The target is a hemerythrin-like domain-containing protein from Rhodospirillales.

Target sequence: MNLRCQLGEHDKMTDGSGARQFVLPQAFHIHFRDIDPQHEGLVDVINDCADQLVDGELREFESAFSAFVARLTSHFKYEEDQMAELGYHGLEWHREHHQECLSRVRDLIETMREQGYASLQDLRICFHDILHDIARADLKYGEFLDAQRLRT

Starting minibinder: SEREERESARRLRRLIRRMREEGGGDPALRAEAEEAVFEAFDLLFENPQGSPALIELARQLYAALRRGQ

Predicted starting complex, target first:
């Protein structure tokens, strides 16, 4: 499968730091337990997926993408268990958003398998939406955590 | 783009000021602030080395939203 036509353009990005195509801006850290380190771990595996799409064979990409799905699933479970433990009122809404993210990710890989190639543009859109949704949902959880600390 | 980053930074500055003066309890103000923060998220996702001012303003407003201010 040839993927070069889907990488967009040769450009004058910083000196090959293109190896880090995805970043979660540190402005969006919530500073609670292991959440921020887990977000950084997700970003690491997302970048591994992009690297394999550019440089690897389809099999290596699928392996990296499976690792991303496993890491995302584990991260969501970690958050949901913590939210349940703390009595977070938005837990069910948060669970629904987590399931929507997982469904989107699964639909993407199924589409890639059916058509026999992967698009870096589609992958970039998917990762943007996932990281955006994570940061937005965690803002509401962060508000709860701050309120919890002020009462205790 | 640089223009979009400047526009976003101006919007974030205004909203930080309004949150400080009016308090973070007004749902309409909070919704507007959330929109602005996630507009900045999109810009920073596409250009992580965006202006230092935009990064700091996004951090301040995101933190203010967390604290209910």
């Amino acid at each position: 499968m040839n993927l070069r036509c889907q990488l967009g353009e040769h450009d004058k990005m910083t000196d090959g730091s293109g190896a880090r195509q995805f970043v979660l801006p540190q402005a969006f850290h919530i500073h609670f337990r292991d959440i921020d380190p887990q977000h950084e771990g997700l970003v690491d595996v997302i970048n591994d997926c992009a690297d394999q799409l550019v440089d690897g064979e389809l099999r290596e990409f699928e392996s990296a993408f499976s690792a991303f799905v496993a890491r995302l699933t584990s991260h969501f479970k970690y958050e949901e268990d913590q939210m349940a433990e703390l009595g977070y009122h938005g837990l069910e809404w948060h669970r629904e958003h987590h399931q929507e993210c997982l469904s989107r990710v699964r639909d993407l890989i199924e589409t890639m398998r059916e058509q026999g190639y992967a698009s870096l543009q589609d992958l970039r859109i998917c990762f943007h939406d996932i990281l955006h949704d994570i940061a937005r949902a965690d803002l509401k959880y962060g508000e709860f955590l701050d309120a919890q600390r002020l009462r205790t | 783009s640089e223009r979009e980053e400047r526009e976003s930074a101006r919007r974030l500055r205004r909203l930080i000021r309004r949150m400080r003066e009016e308090g973070g309890g007004d749902p309409a103000l909070r919704a507007e602030a959330e929109e602005a923060v996630f507009e900045a998220f999109d810009l920073l996702f596409e250009n992580p080395q965006g202006s230092p001012a935009l990064i700091e303003l996004a951090r301040q407003l995101y933190a203010a939203l967390r604290r209910g201010q």

All structures and binding effects here are computational predictions, with no experimental measurement behind them.

## Step 1: Phe45 and Ile55

What happens when the binder takes F45Q in helix 2 and I55Q in helix 3? Predicted affinity rises, and this design becomes the parent. Phe45 lay against target Phe22, His128 and Leu131; Gln45 keeps His128 and hydrogen-bonds to the Val23 backbone. Ile55 only grazed target Ala27, whereas Gln55 bonds to the backbone of Gln26 and Ala27. Amides suit exposed loop backbone, though either change could be responsible.

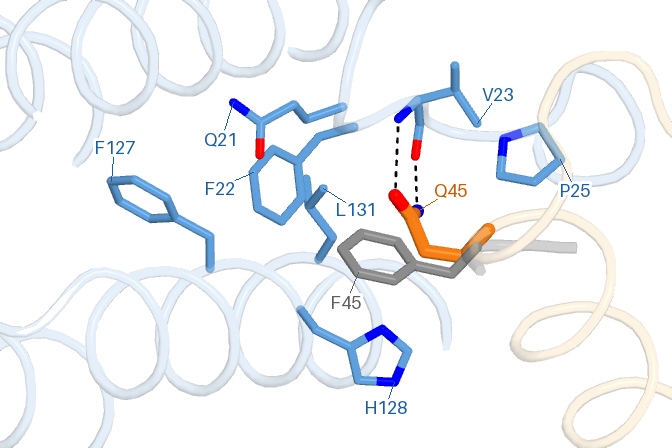
F45Q near target Phe22, Val23 and His128, with the old side chain gray, the new one orange and target residues blue. The close-ups each come from a single predicted structure, whose polar contacts are dashed; only those that persist from model to model count as bonds in the text.

## Step 2: Glu34 and Arg66

How does the parent respond to E34Q in helix 2 with R66K in helix 3? The pair is predicted to destabilize the complex greatly. Neutral Gln34 loses the salt bridge to target Arg136. Arg66 bonded to target Asp146 and the backbone of Ile30 and Gly142; in a shifted pose, Lys66 turns to Asp138 and the His29 backbone instead.

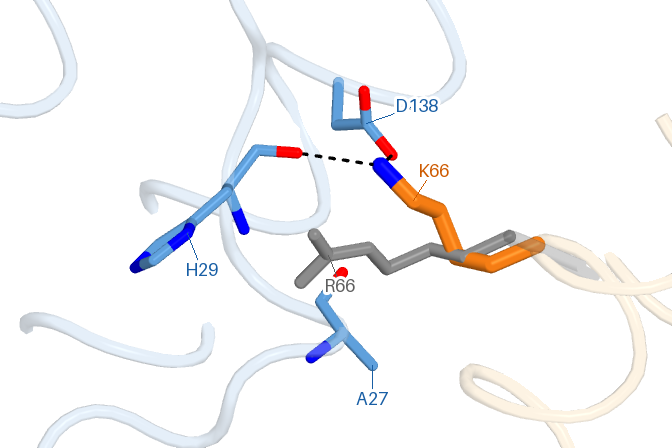
R66K with target Ala27, His29 and Asp138, the old binder laid onto the new pose.

## Step 3: Arg59 and Arg66

What do R59H and R66A, both in helix 3, bring? Predicted binding is reduced. The binder docks differently, with His59 meeting target Phe28 and His132 where Arg59 touched Ala27. Ala66 cannot make arginine's polar bonds and only brushes target Ala27 and Leu139.

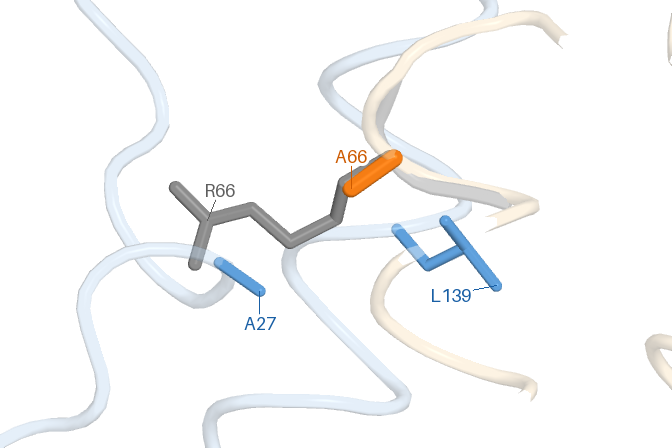
R66A with target Ala27 and Leu139, the old binder laid onto the new pose.

## Step 4: Gln55 and Arg66

How do the rings of Q55Y and R66H fare? They underperform badly in silico, and the binder cannot be placed reliably. Both replace side chains that bond to target backbone, and stiffer rings may be unable to reproduce that geometry.

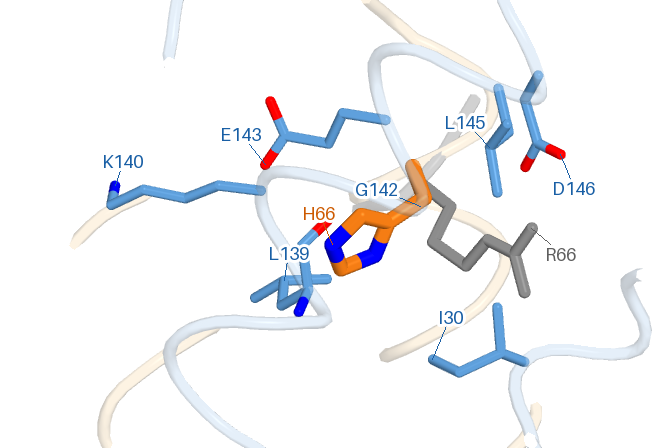
R66H laid onto the parent's pose, near target Ile30, Gly142 and Asp146.

## Step 5: Arg59 and Tyr62

What follows from R59F with Y62M in helix 3? Predicted affinity falls sharply. In the parent, Arg59 touches target Ala27, and Tyr62 rests against Phe28 and Leu139. The variant's pose is too uncertain to show which change is responsible.

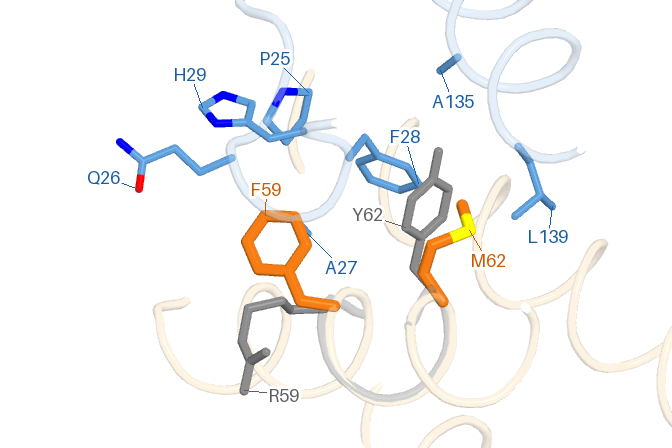
Y62M and R59F laid onto the parent's pose, near target Ala27, Phe28 and Leu139.

## Step 6: Pro48 and Gln55

What about P48L, in the loop after helix 2, with Q55R? This is computed to be highly unfavorable, with no dependable pose. Pro48 touches target Val23 and may stiffen the binder's loop, while bulkier Arg55 may not preserve Gln55's backbone bonds.

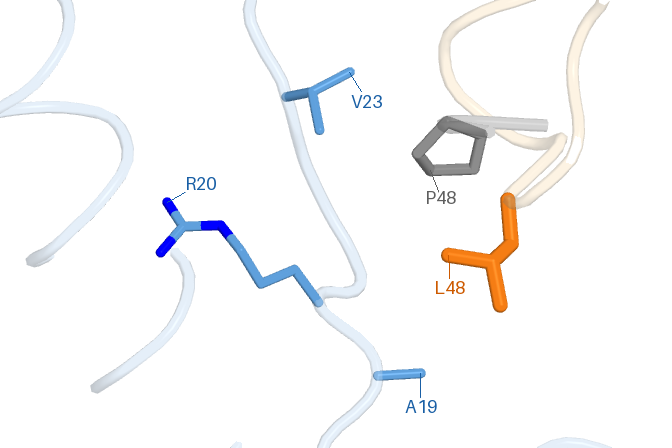
P48L laid onto the parent's pose, near target Ala19, Arg20 and Val23.

## Step 7: Tyr62

What does Y62I do alone? It is predicted to stabilize the complex and joins the parent. Tyrosine contacted target Phe28 and Leu139; isoleucine contacts Ala27 and Phe28, and binder Arg66 now also touches target Glu143. A compact, branched hydrophobe may fit this loop better, even though some neighboring contacts disappear.

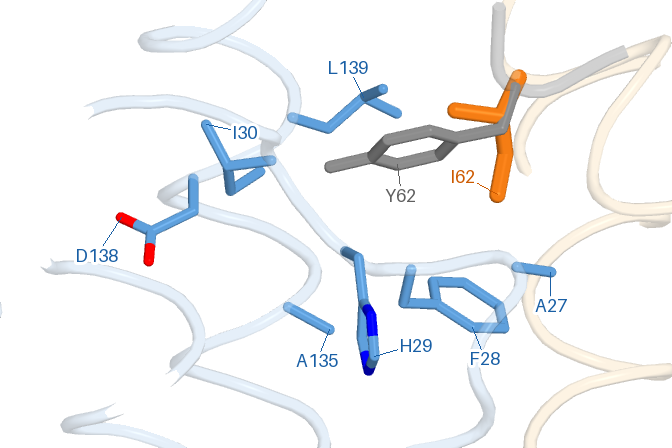
Y62I with target Ala27, Phe28 and Leu139.

## Step 8: Val37 and Phe41

How do the larger side chains of V37I and F41W do in helix 2? Predicted binding is much reduced. Ile37 touches target Phe28 as valine did. Trp41 keeps target Pro25, Phe28, Leu131 and His132 but loses Leu24 and Ala135. The patch may not accommodate the added bulk, although neither change is isolated.

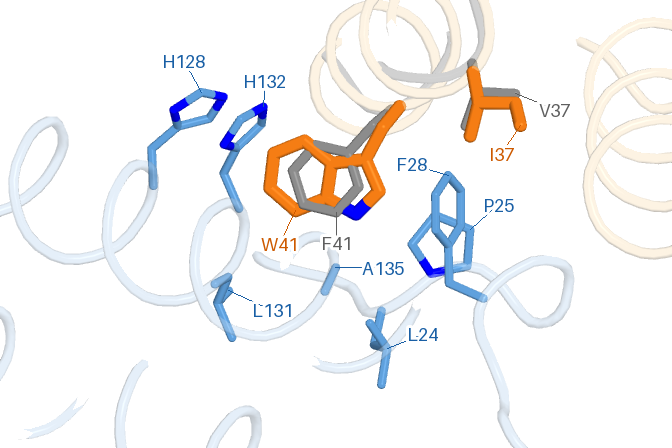
F41W and V37I with target Leu24, Phe28, Leu131 and Ala135.

## Step 9: Asp42 and Gln49

What is the effect of D42E in helix 2 with Q49D in the following loop? The pair outperforms the parent in silico, and both changes are carried forward. Glu42 keeps the hydrogen bond to target His128 and, being longer, also lies against it. Position 49 has no lasting target contact either way, so Glu42 is the likelier contributor, though unproven.

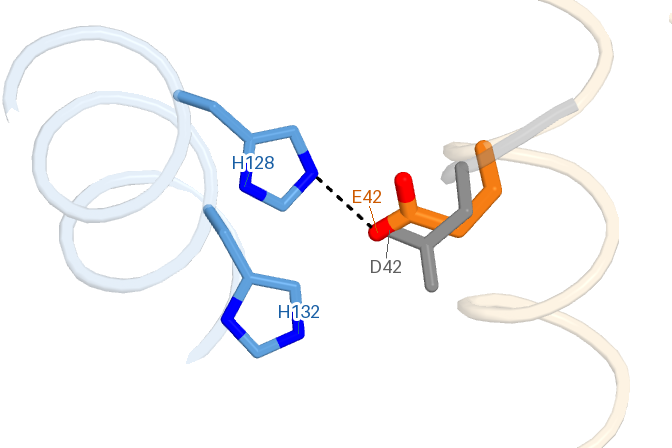
D42E with target His128 and His132.

## Step 10: Arg66

Where does R66P lead? Predicted affinity drops steeply, and the pose becomes unreliable. Proline can neither pair with target Asp146 nor donate hydrogen bonds to the Ile30 and Gly142 backbone. It may also distort helix 3.

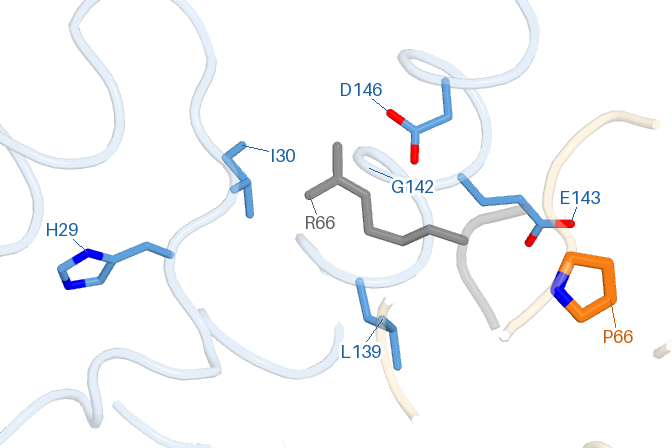
R66P laid onto the parent's pose, near target Ile30, Gly142 and Asp146.

## Step 11: Ala58 and Arg66

How does helix 3 take A58Y with R66N? The combination is computed to be strongly unfavorable. Ala58 skimmed target Ala27, and Tyr58 reaches Phe28, but the pose moves. Short, neutral Asn66 trades arginine's network for the target Arg136 backbone. The salt bridges from binder Arg30 to target Glu143 and binder Glu34 to target Lys140 also disappear.

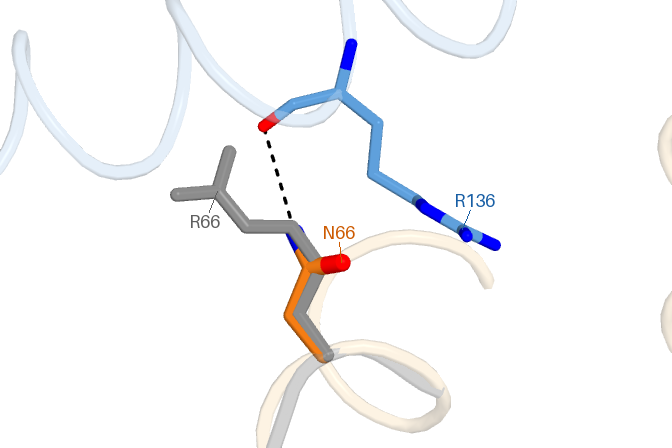
R66N with target Arg136, the old binder laid onto the new pose.

## Step 12: Arg59

What does the charge reversal R59E do? Predicted affinity falls. Glu59 still touches target Ala27, but binder Arg66 loses its hydrogen bond to the target Ile30 backbone. Negative charge may be unwelcome here, though the local contacts do not show why.

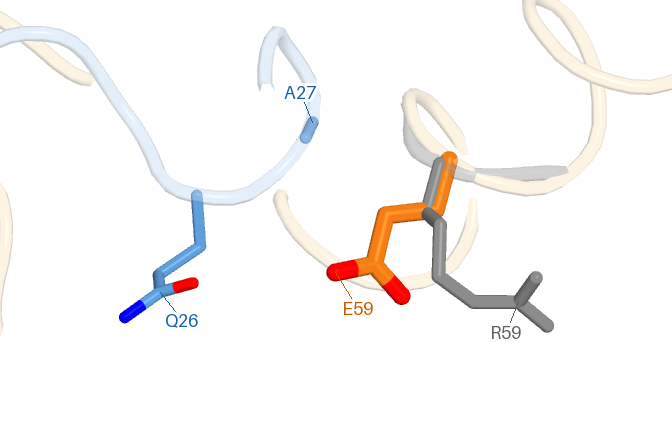
R59E with target Gln26 and Ala27.

## Step 13: Arg66

How does hydrophobic R66L compare? It greatly underperforms the parent in silico and yields no trustworthy placement. Leucine suits helices but has no charge or side-chain hydrogen-bond donor, suggesting that arginine's polar bonds to target Asp146, Ile30 and Gly142 are what this position needs.

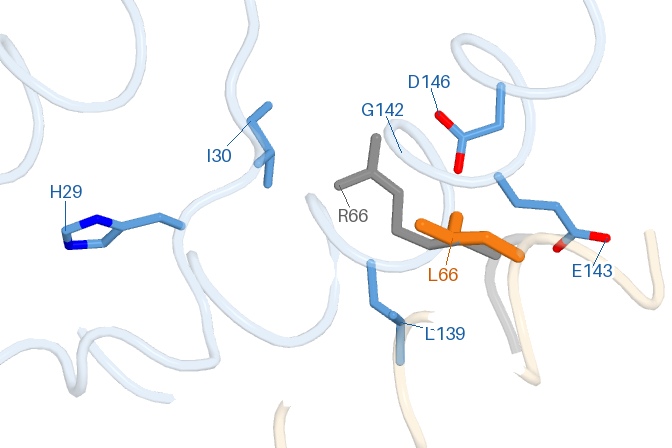
R66L laid onto the parent's pose, near target Ile30, Gly142 and Asp146.

## Step 14: Arg59

What happens with R59K? Predicted binding is essentially unchanged, so the parent keeps Arg59. Lysine touches target Ala27 just as arginine does. So did glutamate, which suggests that charge matters more here than the exact side chain.

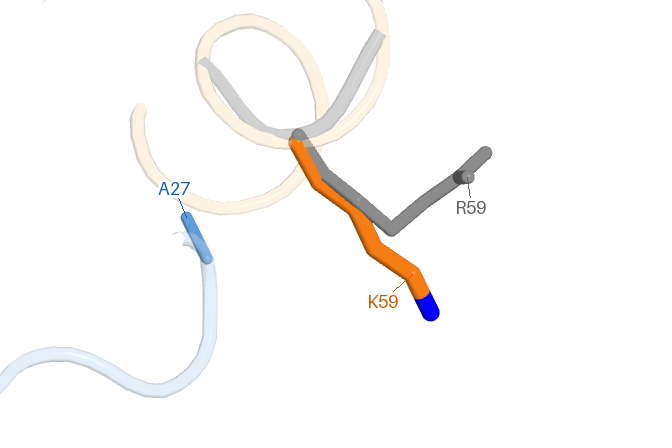
R59K with target Ala27.

## Step 15: Glu42 and Arg67

What comes of E42R with R67G, near the end of helix 3? They are predicted to destabilize the complex. Arg42 loses glutamate's hydrogen bond to target His128 and finds no stable partner. Gly67 gives up only a faint touch on target Asp146, but may loosen the helix beside binder Arg66.

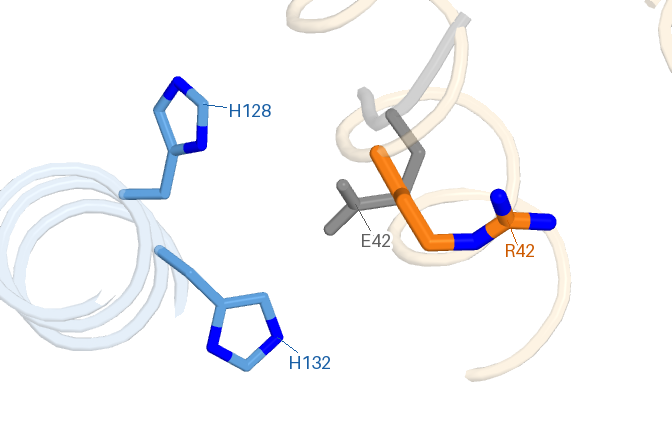
E42R with target His128 and His132.

## Step 16: Arg30 and Gln45

How do R30V and Q45S in helix 2 turn out? Predicted binding is far weaker, and the docking is uncertain. Valine cannot keep Arg30's salt bridge to target Glu143, and serine may be too short to reach the target Val23 backbone as Gln45 does. Their separate effects are unknown.

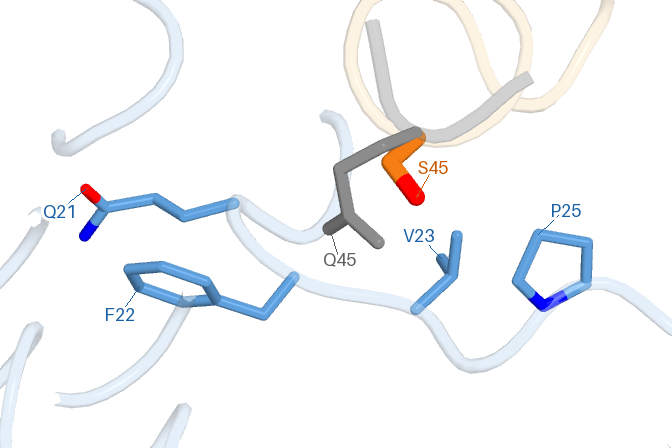
Q45S laid onto the parent's pose, near target Phe22, Val23 and Pro25.

## Step 17: Glu34 and Phe38

What do the amides of E34Q and F38N offer helix 2? Predicted affinity falls a long way. Gln34 forfeits the salt bridges to target Arg136 and Lys140. Asn38 retains target His132 and Arg136 but loses Phe28, Ala135 and Leu139, the nonpolar surface that phenylalanine covered. Both losses plausibly contribute.

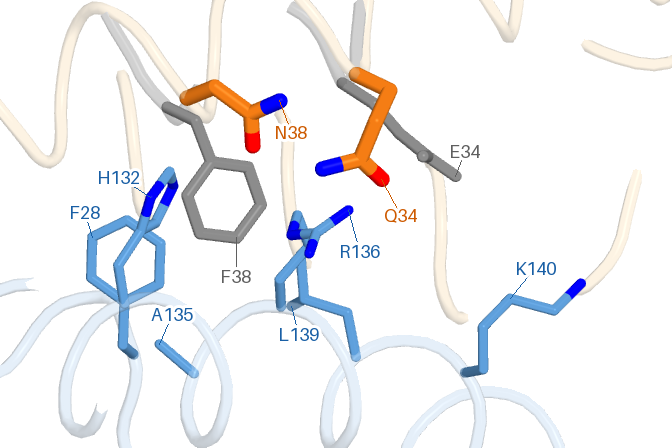
F38N and E34Q with target Phe28, Arg136, Leu139 and Lys140.

## Step 18: Phe41

What does F41L do on its own? It is computed to be very unfavorable. Leucine keeps target Pro25, Phe28 and His132 but no longer reaches Leu131 or Ala135, and binder Gln55 loses its bond to the target Ala27 backbone. Hydrophobicity alone seems insufficient; phenylalanine's ring probably spans the patch better.

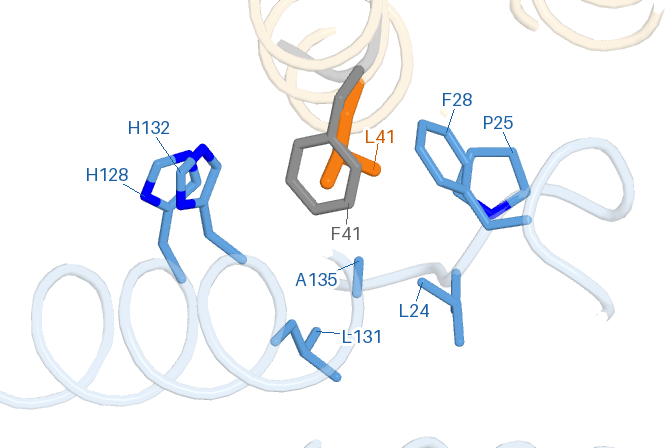
F41L with target Pro25, Phe28, Leu131 and Ala135.

## Step 19: Leu44

How does L44Y in helix 2 affect the complex? Predicted binding is greatly reduced. Tyrosine touches target Pro25 as leucine did, yet binder Gln55 loses its hold on target Gln26, and binder Glu42 no longer lies against target His128. The larger ring may nudge these neighbors out of position.

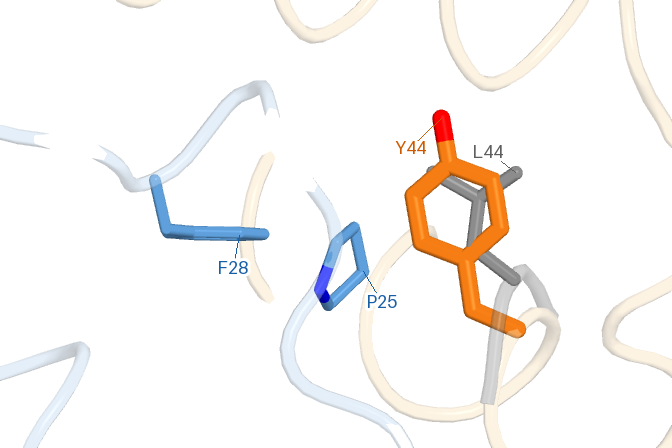
L44Y with target Pro25 and Phe28.

## What this target wants

The best design comes from step 9 and carries D42E, F45Q, Q49D, I55Q and Y62I. Its modelled interface is confident, and its predicted binding is far better than the starting design's.

Final sequence: SEREERESARRLRRLIRRMREEGGGDPALRAEAEEAVFEAFELLQENPDGSPALQELARQLIAALRRGQ

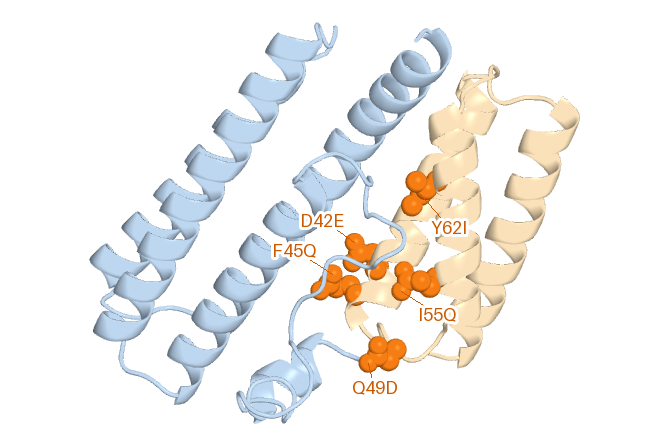
The final complex, with the target pale blue, the binder pale orange and side chains that differ from the start as orange spheres.

The predictions favor a closely fitted hydrophobic center. Binder Phe38 and Phe41 cover target Phe28 and the helix face from Leu131 to Leu139, while the smaller binder residues Val37, Leu44, Pro48 and Ile62 meet the target's Val23–Phe28 loop.

Around that center, they favor polar side chains with enough reach: binder Gln45 and Gln55 for the target's loop backbone, Glu42 for target His128, Glu34 for target Arg136 and Lys140, and Arg30 for target Glu143. Binder Arg66 ties target Asp146 to the Ile30 and Gly142 backbone, and every variant replacing it fares worse. Position 59 accepts arginine or lysine.

Single changes argue against leucine at binder position 41, tyrosine at 44, glutamate at 59, and proline or leucine at 66. Paired changes also caution, less conclusively, against enlarging Val37 and Phe41, making Phe38 polar, or giving up the salt bridges and backbone hydrogen bonds around the rim.